Biochemist: Which surface does this minibinder cover on its target, the endoribonuclease YbeY from Zetaproteobacteria?

The target sequence is MSESRLDIIVDDELAEDFTPPENIAAAVQAACSVAGFQNEPMLCIRFAGDAEVRELNSQWRGLDCVTDVLSFPMQDDSDAIDPNQSLGDIALALPFVQQEAGRLGLPQADHILHLIVHATLHLLDYDHIDDEEAAQMQQLERQAMQQLGLHDPYPELSQ

The 63-residue starting binder is VSERILEMEVRLLKRVLRDFDFSDETRQEFEELLAAGTAEGLDRIRESLDPEIREYIRRRVRV

Backbone model:
């Protein structure tokens, strides 16, 4: 089944109090659909503590701070992506994400699903380095969220 | 450091090994360290990477 191609992991310290949203596979597939990736993706999603994500951010990006999500792509060009190999890994800082959802007035599951759409697009080699790339990626995120029946993650852009 | 974090880092470094040229000796050393999968071994690999490769990684790991 499509879920056998996704590896969804909750770190032990979090697992007693957190169950991942049921619609993670749908979020991944929505991101793939809007990006034009027609195969079933392979990737790993890990829910981790803030300290672990901060350490990853420091070690690999040189930024000693927590962030909500990190994406670790295994393939580099969307035209050359091999559907029989993993797209890569996604790590979410669960406590930070939960607090962030609170500040945004969003259900935690909805915010998590947006971050998974966002990170999946990064694994498919979309980026937001300049304004043109950011506008393209944001539009794809909005389309994927609409397919999921979820909120508009960039409401200021619909004005 | 949890075993799942080390697995993620191993996968990233295996991509680096695939995508960049290394001497046969260095490649063999890195492959042995990756197979062992210890935090100490991964730190050794990361600290030995040329600035070009470190910048590539920094740009590819995204928020």
């Amino acid at each position: 089944m499509s879920e056998s191609r996704l590896d969804i992991i909750v770190d032990d310290e979090l697992a007693e109090d957190f169950t991942p949203p049921e619609n993670i596979a749908a979020a991944v597939q929505a991101a793939c659909s809007v990006a034009g990736f027609q195969n079933e993706p392979m990737l790993c999603i890990r829910f981790a503590g803030d300290a672990e994500v901060r350490e990853l951010n420091s070690q690999w990006r040189g930024l000693d701070c927590v962030t909500d999500v990190l994406s670790f792509p295994m393939q580099d060009d969307s035209d050359a992506i091999d559907p029989n190999q993993s797209l890569g890994d996604i790590a979410l800082a669960l406590p930070f994400v939960q607090q962030e959802a609170g500040r945004l007035g969003l259900p935690q599951a909805d915010h998590i699903l947006h971050l998974i759409v966002h990170a999946t697009l990064h694994l498919l080699d979309y980026d937001h380095i300049d304004d043109e790339e950011a506008a393209q990626m944001q539009q794809l995120e909005r389309q994927a969220m609409q397919q999921l029946g979820l909120h508009d993650p960039y409401p200021e852009l619909s004005q | 450091v949890s075993e799942r974090i080390l697995e993620m880092e191993v996968r990233l470094l295996k991509r680096v090994l695939r995508d960049f040229d290394f001497s046969d000796e260095t490649r063999q050393e890195f492959e042995e360290l990756l197979a062992a999968g210890t935090a100490e071994g991964l730190d050794r690999i990361r600290e030995s990477l040329d600035p070009e490769i470190r910048e590539y990684i920094r740009r590819r790991v995204r928020v």

Structural biologist: It covers several strands and a neighbouring helix, where aromatic side chains lie among charged ones, and extends to a cluster of histidines. The binder meets this surface mainly with its first helix and its C-terminal end. All the structures and binding effects we discuss are predicted by computation, not measured at the bench.

Biochemist: The first design makes two changes in the binder, I5M/M8A. What do those positions touch, and what happens?

Structural biologist: Both sit in helix 1, I5 against the target's R46, E52 and L56, and M8 against its R46, F72 and D89. The design underperforms the start in silico, and has no reliably placed complex. Alanine probably leaves a gap where methionine lay, but either change could be responsible.

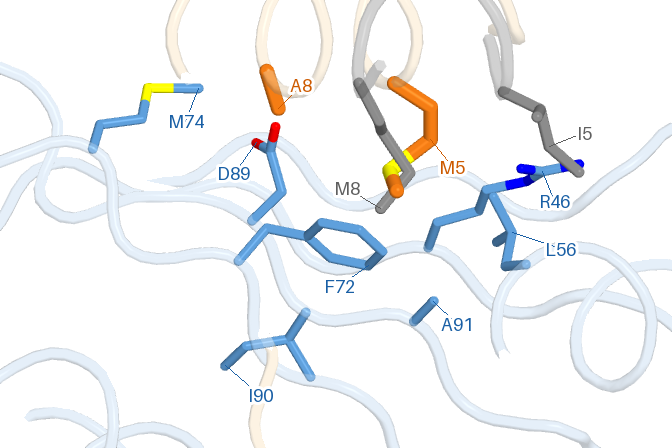
I5M/M8A near target R46, L56, F72 and D89, with old side chains gray, new ones orange and target residues blue. The close-ups each come from a single predicted structure, whose polar contacts are dashed; some don't hold up in repeat predictions, and the text doesn't count them.

Biochemist: What about I5E alone, at that same spot against target R46, E52 and L56?

Structural biologist: It is expected to be a weaker binder than the start. Its position on the target is uncertain, so I can only infer why: glutamate might pair with target R46, but it would also bring a negative charge near E52 and offer L56 less nonpolar surface.

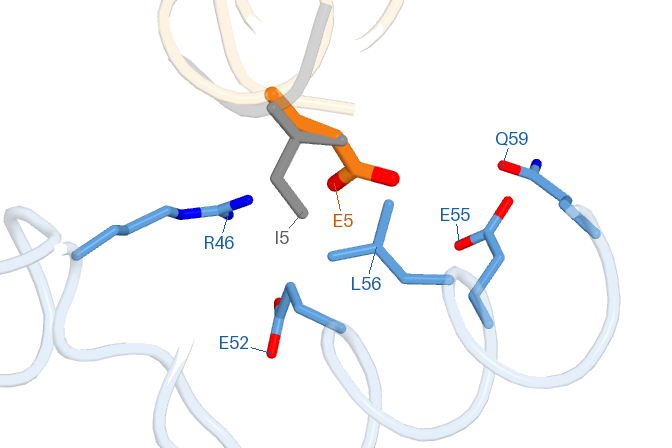
I5E beside target R46, E52 and L56.

Biochemist: Further along helix 1, L13 rests on target W60. How does L13P fare?

Structural biologist: It comes out level with the start, which remains the running best. Proline still touches W60. Contacts shift around the binder's N-terminus: its S2 loses a hydrogen bond to target R46, for example, while its E9 gains a salt bridge there. Proline usually strains a helix, but here gains and losses may cancel.

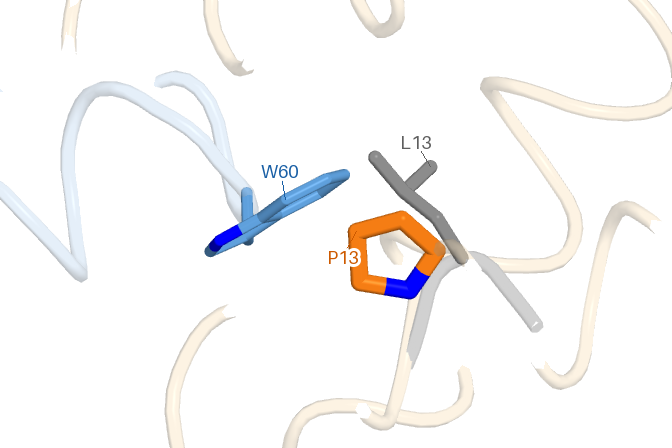
L13P next to target W60.

Biochemist: And R11P/L12F, in the same helix?

Structural biologist: Binder R11 touches target M74 and forms a salt bridge with D89, while binder L12 lies against target W60 and F72. The pair comes out behind the start in the prediction, with no dependable picture of its contacts. Proline cannot make that salt bridge and may distort the helix, though this design alone cannot separate the two changes.

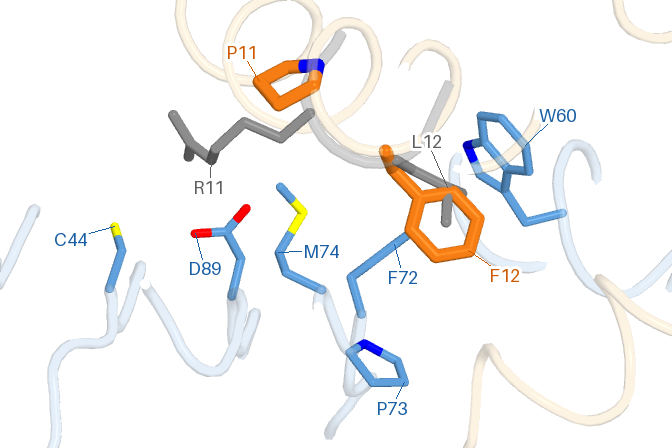
R11P/L12F among target W60, F72, M74 and D89.

Biochemist: In the binder's tail, R62 forms salt bridges with target D125 and D127, touches H122 and bonds through its backbone to S71. What does R62A do?

Structural biologist: It makes little predicted difference, so we stay with the start. Both salt bridges disappear, but alanine keeps the backbone-to-backbone hydrogen bond with S71 and the contact with H122. That suggests the main chain matters more here than the charge.

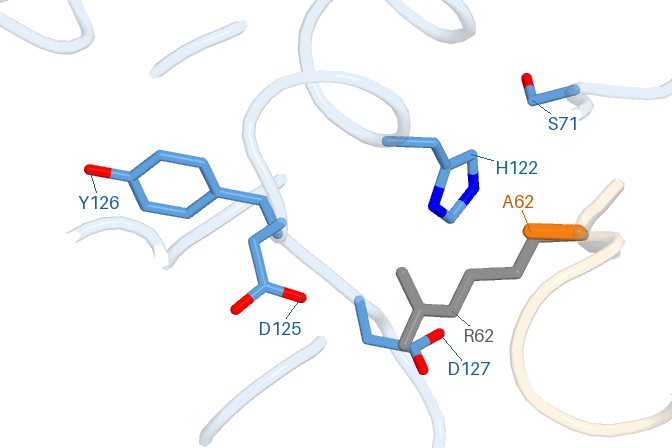
R62A with target S71, H122, D125 and D127.

Biochemist: I57, in binder helix 4, leans on target W60. How does I57L compare?

Structural biologist: That change is expected to hurt relative to the start. No trustworthy bound arrangement emerges to explain it. Leucine matches isoleucine in size but branches differently, so the fit against W60, or within the binder itself, may depend on shape.

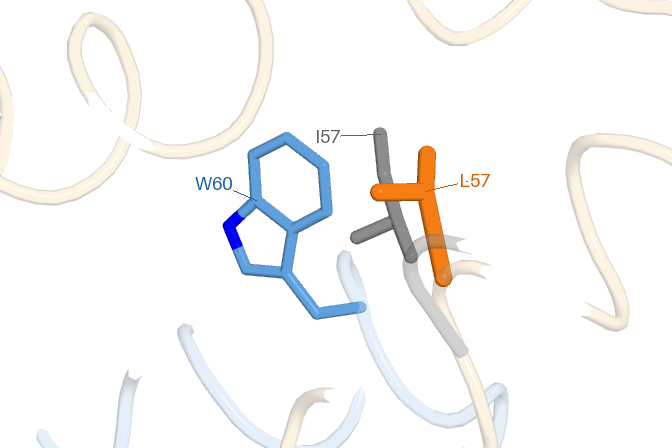
I57L beside target W60.

Biochemist: The binder's last residue, V63, touches target R61 and T67, and its backbone hydrogen-bonds to H118, H122 and H128. What happens with V63A?

Structural biologist: It outperforms the start in silico and becomes the running best. Alanine gives up the contacts with R61 and T67 but keeps the bonds to the histidines. Perhaps a smaller side chain lets the end of the chain settle more easily against them.

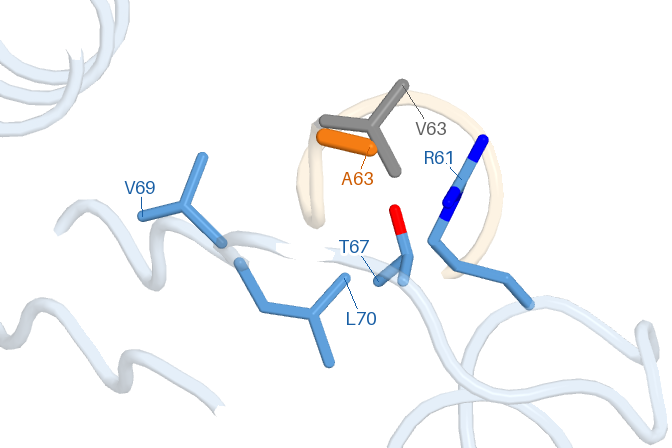
V63A near target R61, T67, V69 and L70.

Biochemist: With V63A carried forward, what does adding R4S/R62K do?

Structural biologist: Binder R4, early in helix 1, lies against target I9 and R46, and binder R62 pairs with target D125 and D127. The prediction is about even with the running best, so neither change is kept. Serine hydrogen-bonds to target D11 and R46, while lysine holds the salt bridge to D127 and loses the one to D125. The effects could offset each other, or both could be small.

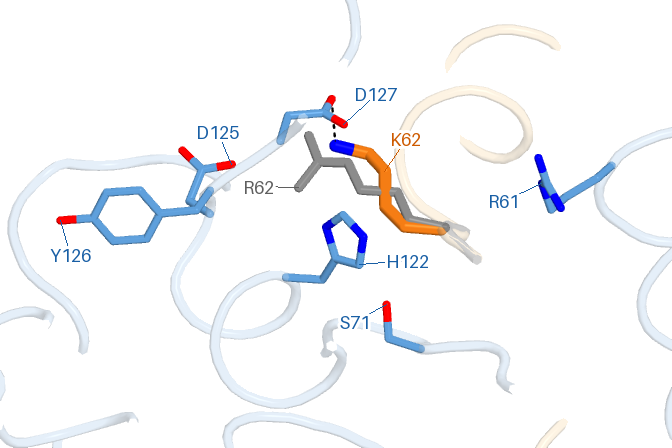
R62K with target S71, H122, D125 and D127.

Biochemist: How about E9V/V61Y?

Structural biologist: E9, in binder helix 1, touches target L56 and hydrogen-bonds to W60. V61, in the tail, nestles among target W60, R61 and F72. This design is expected to be a much weaker binder than the running best, and it cannot be placed with confidence. Valine cannot make glutamate's hydrogen bond, and tyrosine may crowd the space around position 61, but their shares of the loss are unknown.

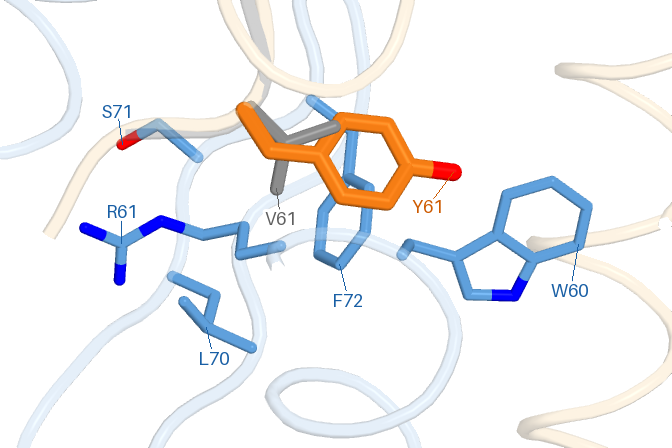
V61Y among target W60, R61 and F72.

Biochemist: Back at binder I5, which still touches target R46, E52 and L56, what does I5W give?

Structural biologist: It comes out behind the running best in the prediction. Tryptophan keeps only the R46 contact, and binder S2 loses its hydrogen bond to that residue, although binder R11 picks up a contact with target M74. The broad ring apparently cannot sit against L56 as isoleucine does.

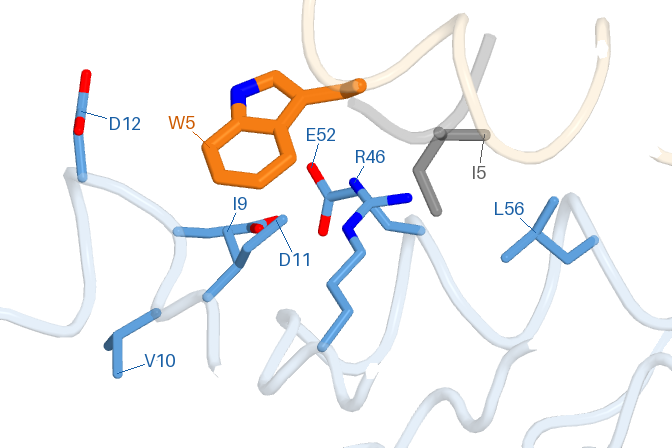
I5W near target D11, R46, E52 and L56.

Biochemist: Then comes R4S/Y56W. Binder R4 touches target I9 and R46, and Y56, in helix 4, hydrogen-bonds to target D76. What is the result?

Structural biologist: Together the changes are expected to help, and both join V63A in the running best. Serine hydrogen-bonds to target D11 and still touches R46. Tryptophan only grazes D76, and binder R60 loses a salt bridge to target D125. Removing a positive charge beside target R46 seems favorable, yet R4S brings no gain when paired with R62K. Tryptophan's contacts don't explain the result either, so neither change can take the credit alone.

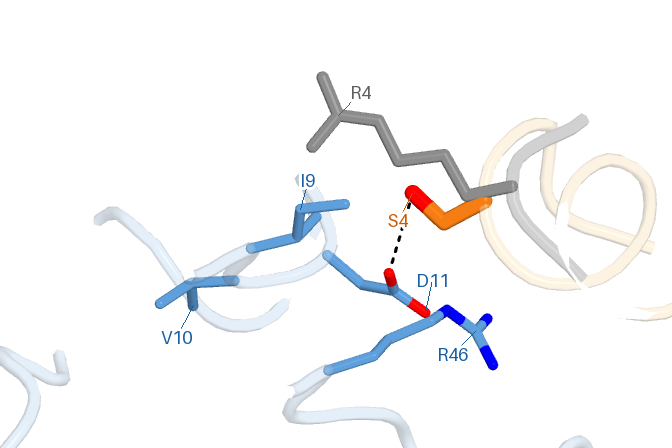
R4S beside target I9, D11 and R46.

Biochemist: Binder V61 sits against target W60, R61 and F72. What if the change is V61I?

Structural biologist: The design performs much like the running best in silico, and valine stays. Isoleucine touches the same residues and keeps the backbone hydrogen bond to target R61. There seems to be room for one more carbon on a branched, nonpolar side chain, but no reward for it.

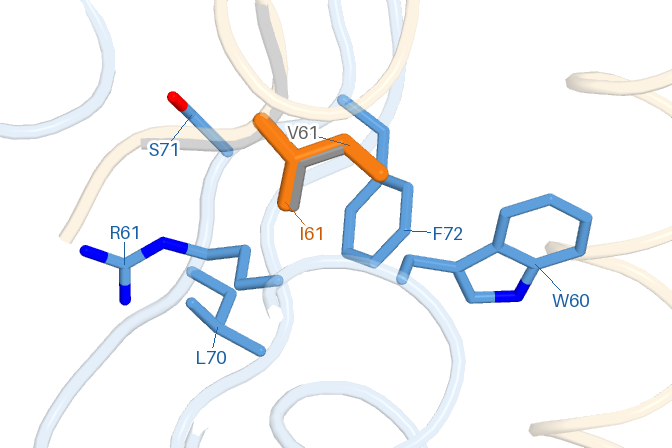
V61I against target W60, R61 and F72.

Biochemist: And V61R, among those same neighbours?

Structural biologist: That comes out far behind the running best in the prediction, with no well-defined binding mode. The likely trouble is a long, positively charged side chain in a largely nonpolar niche, right beside the target's own positive R61.

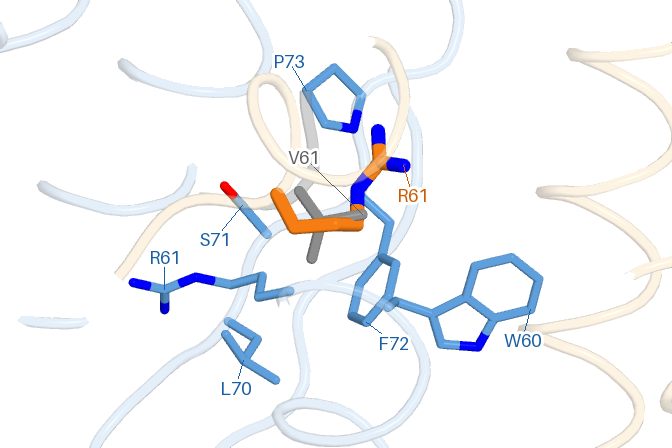
V61R with target W60, R61, F72 and P73.

Biochemist: What does L12F do by itself, where the binder's leucine lies on target W60 and F72?

Structural biologist: It is expected to make a stronger binder, and it enters the running best. Phenylalanine keeps both contacts and reaches target P73. Binder M8 also gains a contact with target L56, and binder R15 with P73, while binder I5 loses target E52. The ring probably fills this aromatic patch more completely. That points to proline as the problem in R11P/L12F, although the rest of the binder now differs too.

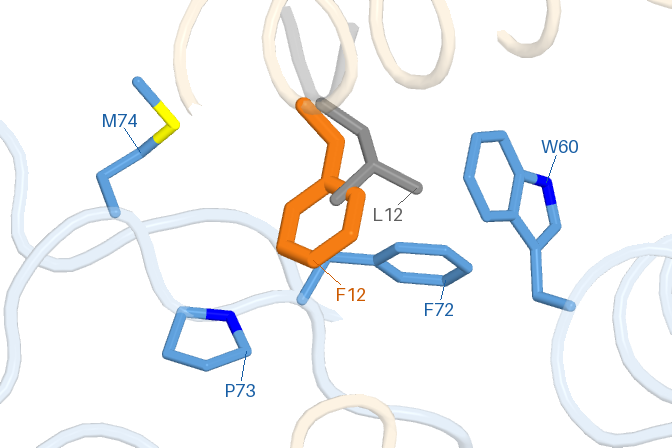
L12F against target W60, F72, P73 and M74.

Biochemist: How does M8L/R62K compare with that design?

Structural biologist: Binder M8 now touches target L56, F72 and D89, and binder R62 still pairs with target D125 and D127. The predicted outcome is essentially unchanged, so the pair is not carried forward. Leucine loses L56 and lysine loses D125, while binder I5 regains target E52. Both changes preserve the side chain's general character, which may be enough here.

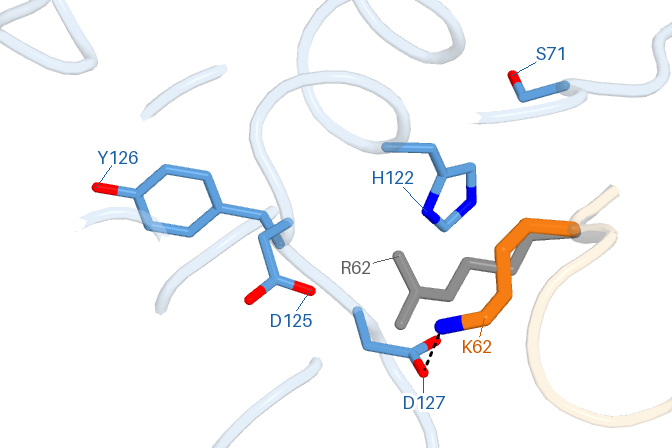
R62K beside target S71, H122, D125 and D127.

Biochemist: What about R62L, replacing the arginine that bridges to target D125 and D127?

Structural biologist: It roughly ties with the running best in silico, and arginine stays. Leucine keeps the backbone bonds to target S71 and the contact with H122. The salt bridges go, as does the contact between binder R58 and target R61. As with alanine, the charge appears dispensable.

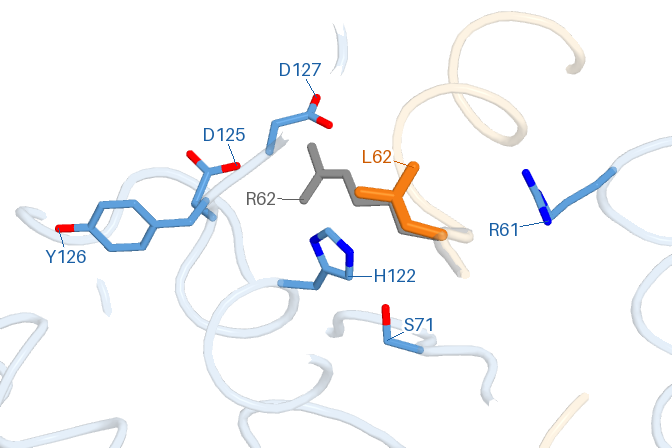
R62L near target S71, H122, D125 and D127.

Biochemist: Which design is best overall?

Structural biologist: The one carrying R4S/L12F/Y56W/V63A. It comes out far ahead of the start in the prediction, and its interface is modelled with confidence.

Its sequence is VSESILEMEVRFLKRVLRDFDFSDETRQEFEELLAAGTAEGLDRIRESLDPEIREWIRRRVRA

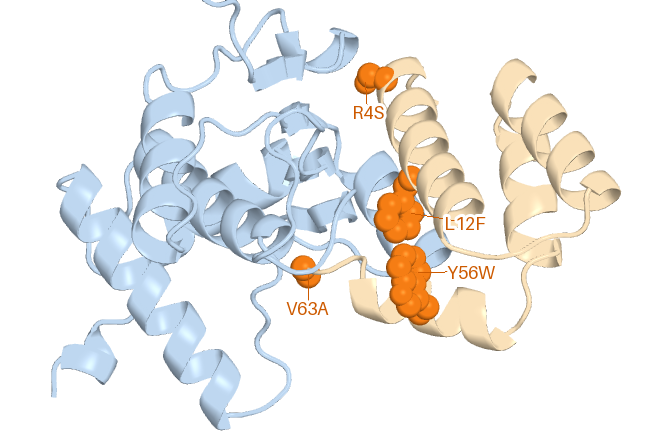
The final complex, with the target pale blue, the binder pale orange and the side chains of R4S/L12F/Y56W/V63A as orange spheres.

Biochemist: So what does this target want from a binder?

Structural biologist: The predictions favor well-fitted nonpolar packing around target L56, W60 and F72. On the binder, that means phenylalanine at 12, isoleucine at 5 and 57, and valine or isoleucine at 61. Methionine suits position 8, with leucine apparently tolerated. Polar contacts border this core in the best model: binder E9 bonds to target W60, and binder R11 and R15 pair with target D89 and D76, though no design isolates their value. Serine at 4 and tryptophan at 56 are favored as a pair.

In the binder's tail, the predictions favor backbone hydrogen bonds to target S71, H118 and H122, with alanine preferred to valine at 63. Position 62 is permissive, so its salt bridges seem optional. The changes to avoid are glutamate or tryptophan at 5, leucine at 57 and especially arginine at 61, along with the combinations I5M/M8A, R11P/L12F and E9V/V61Y.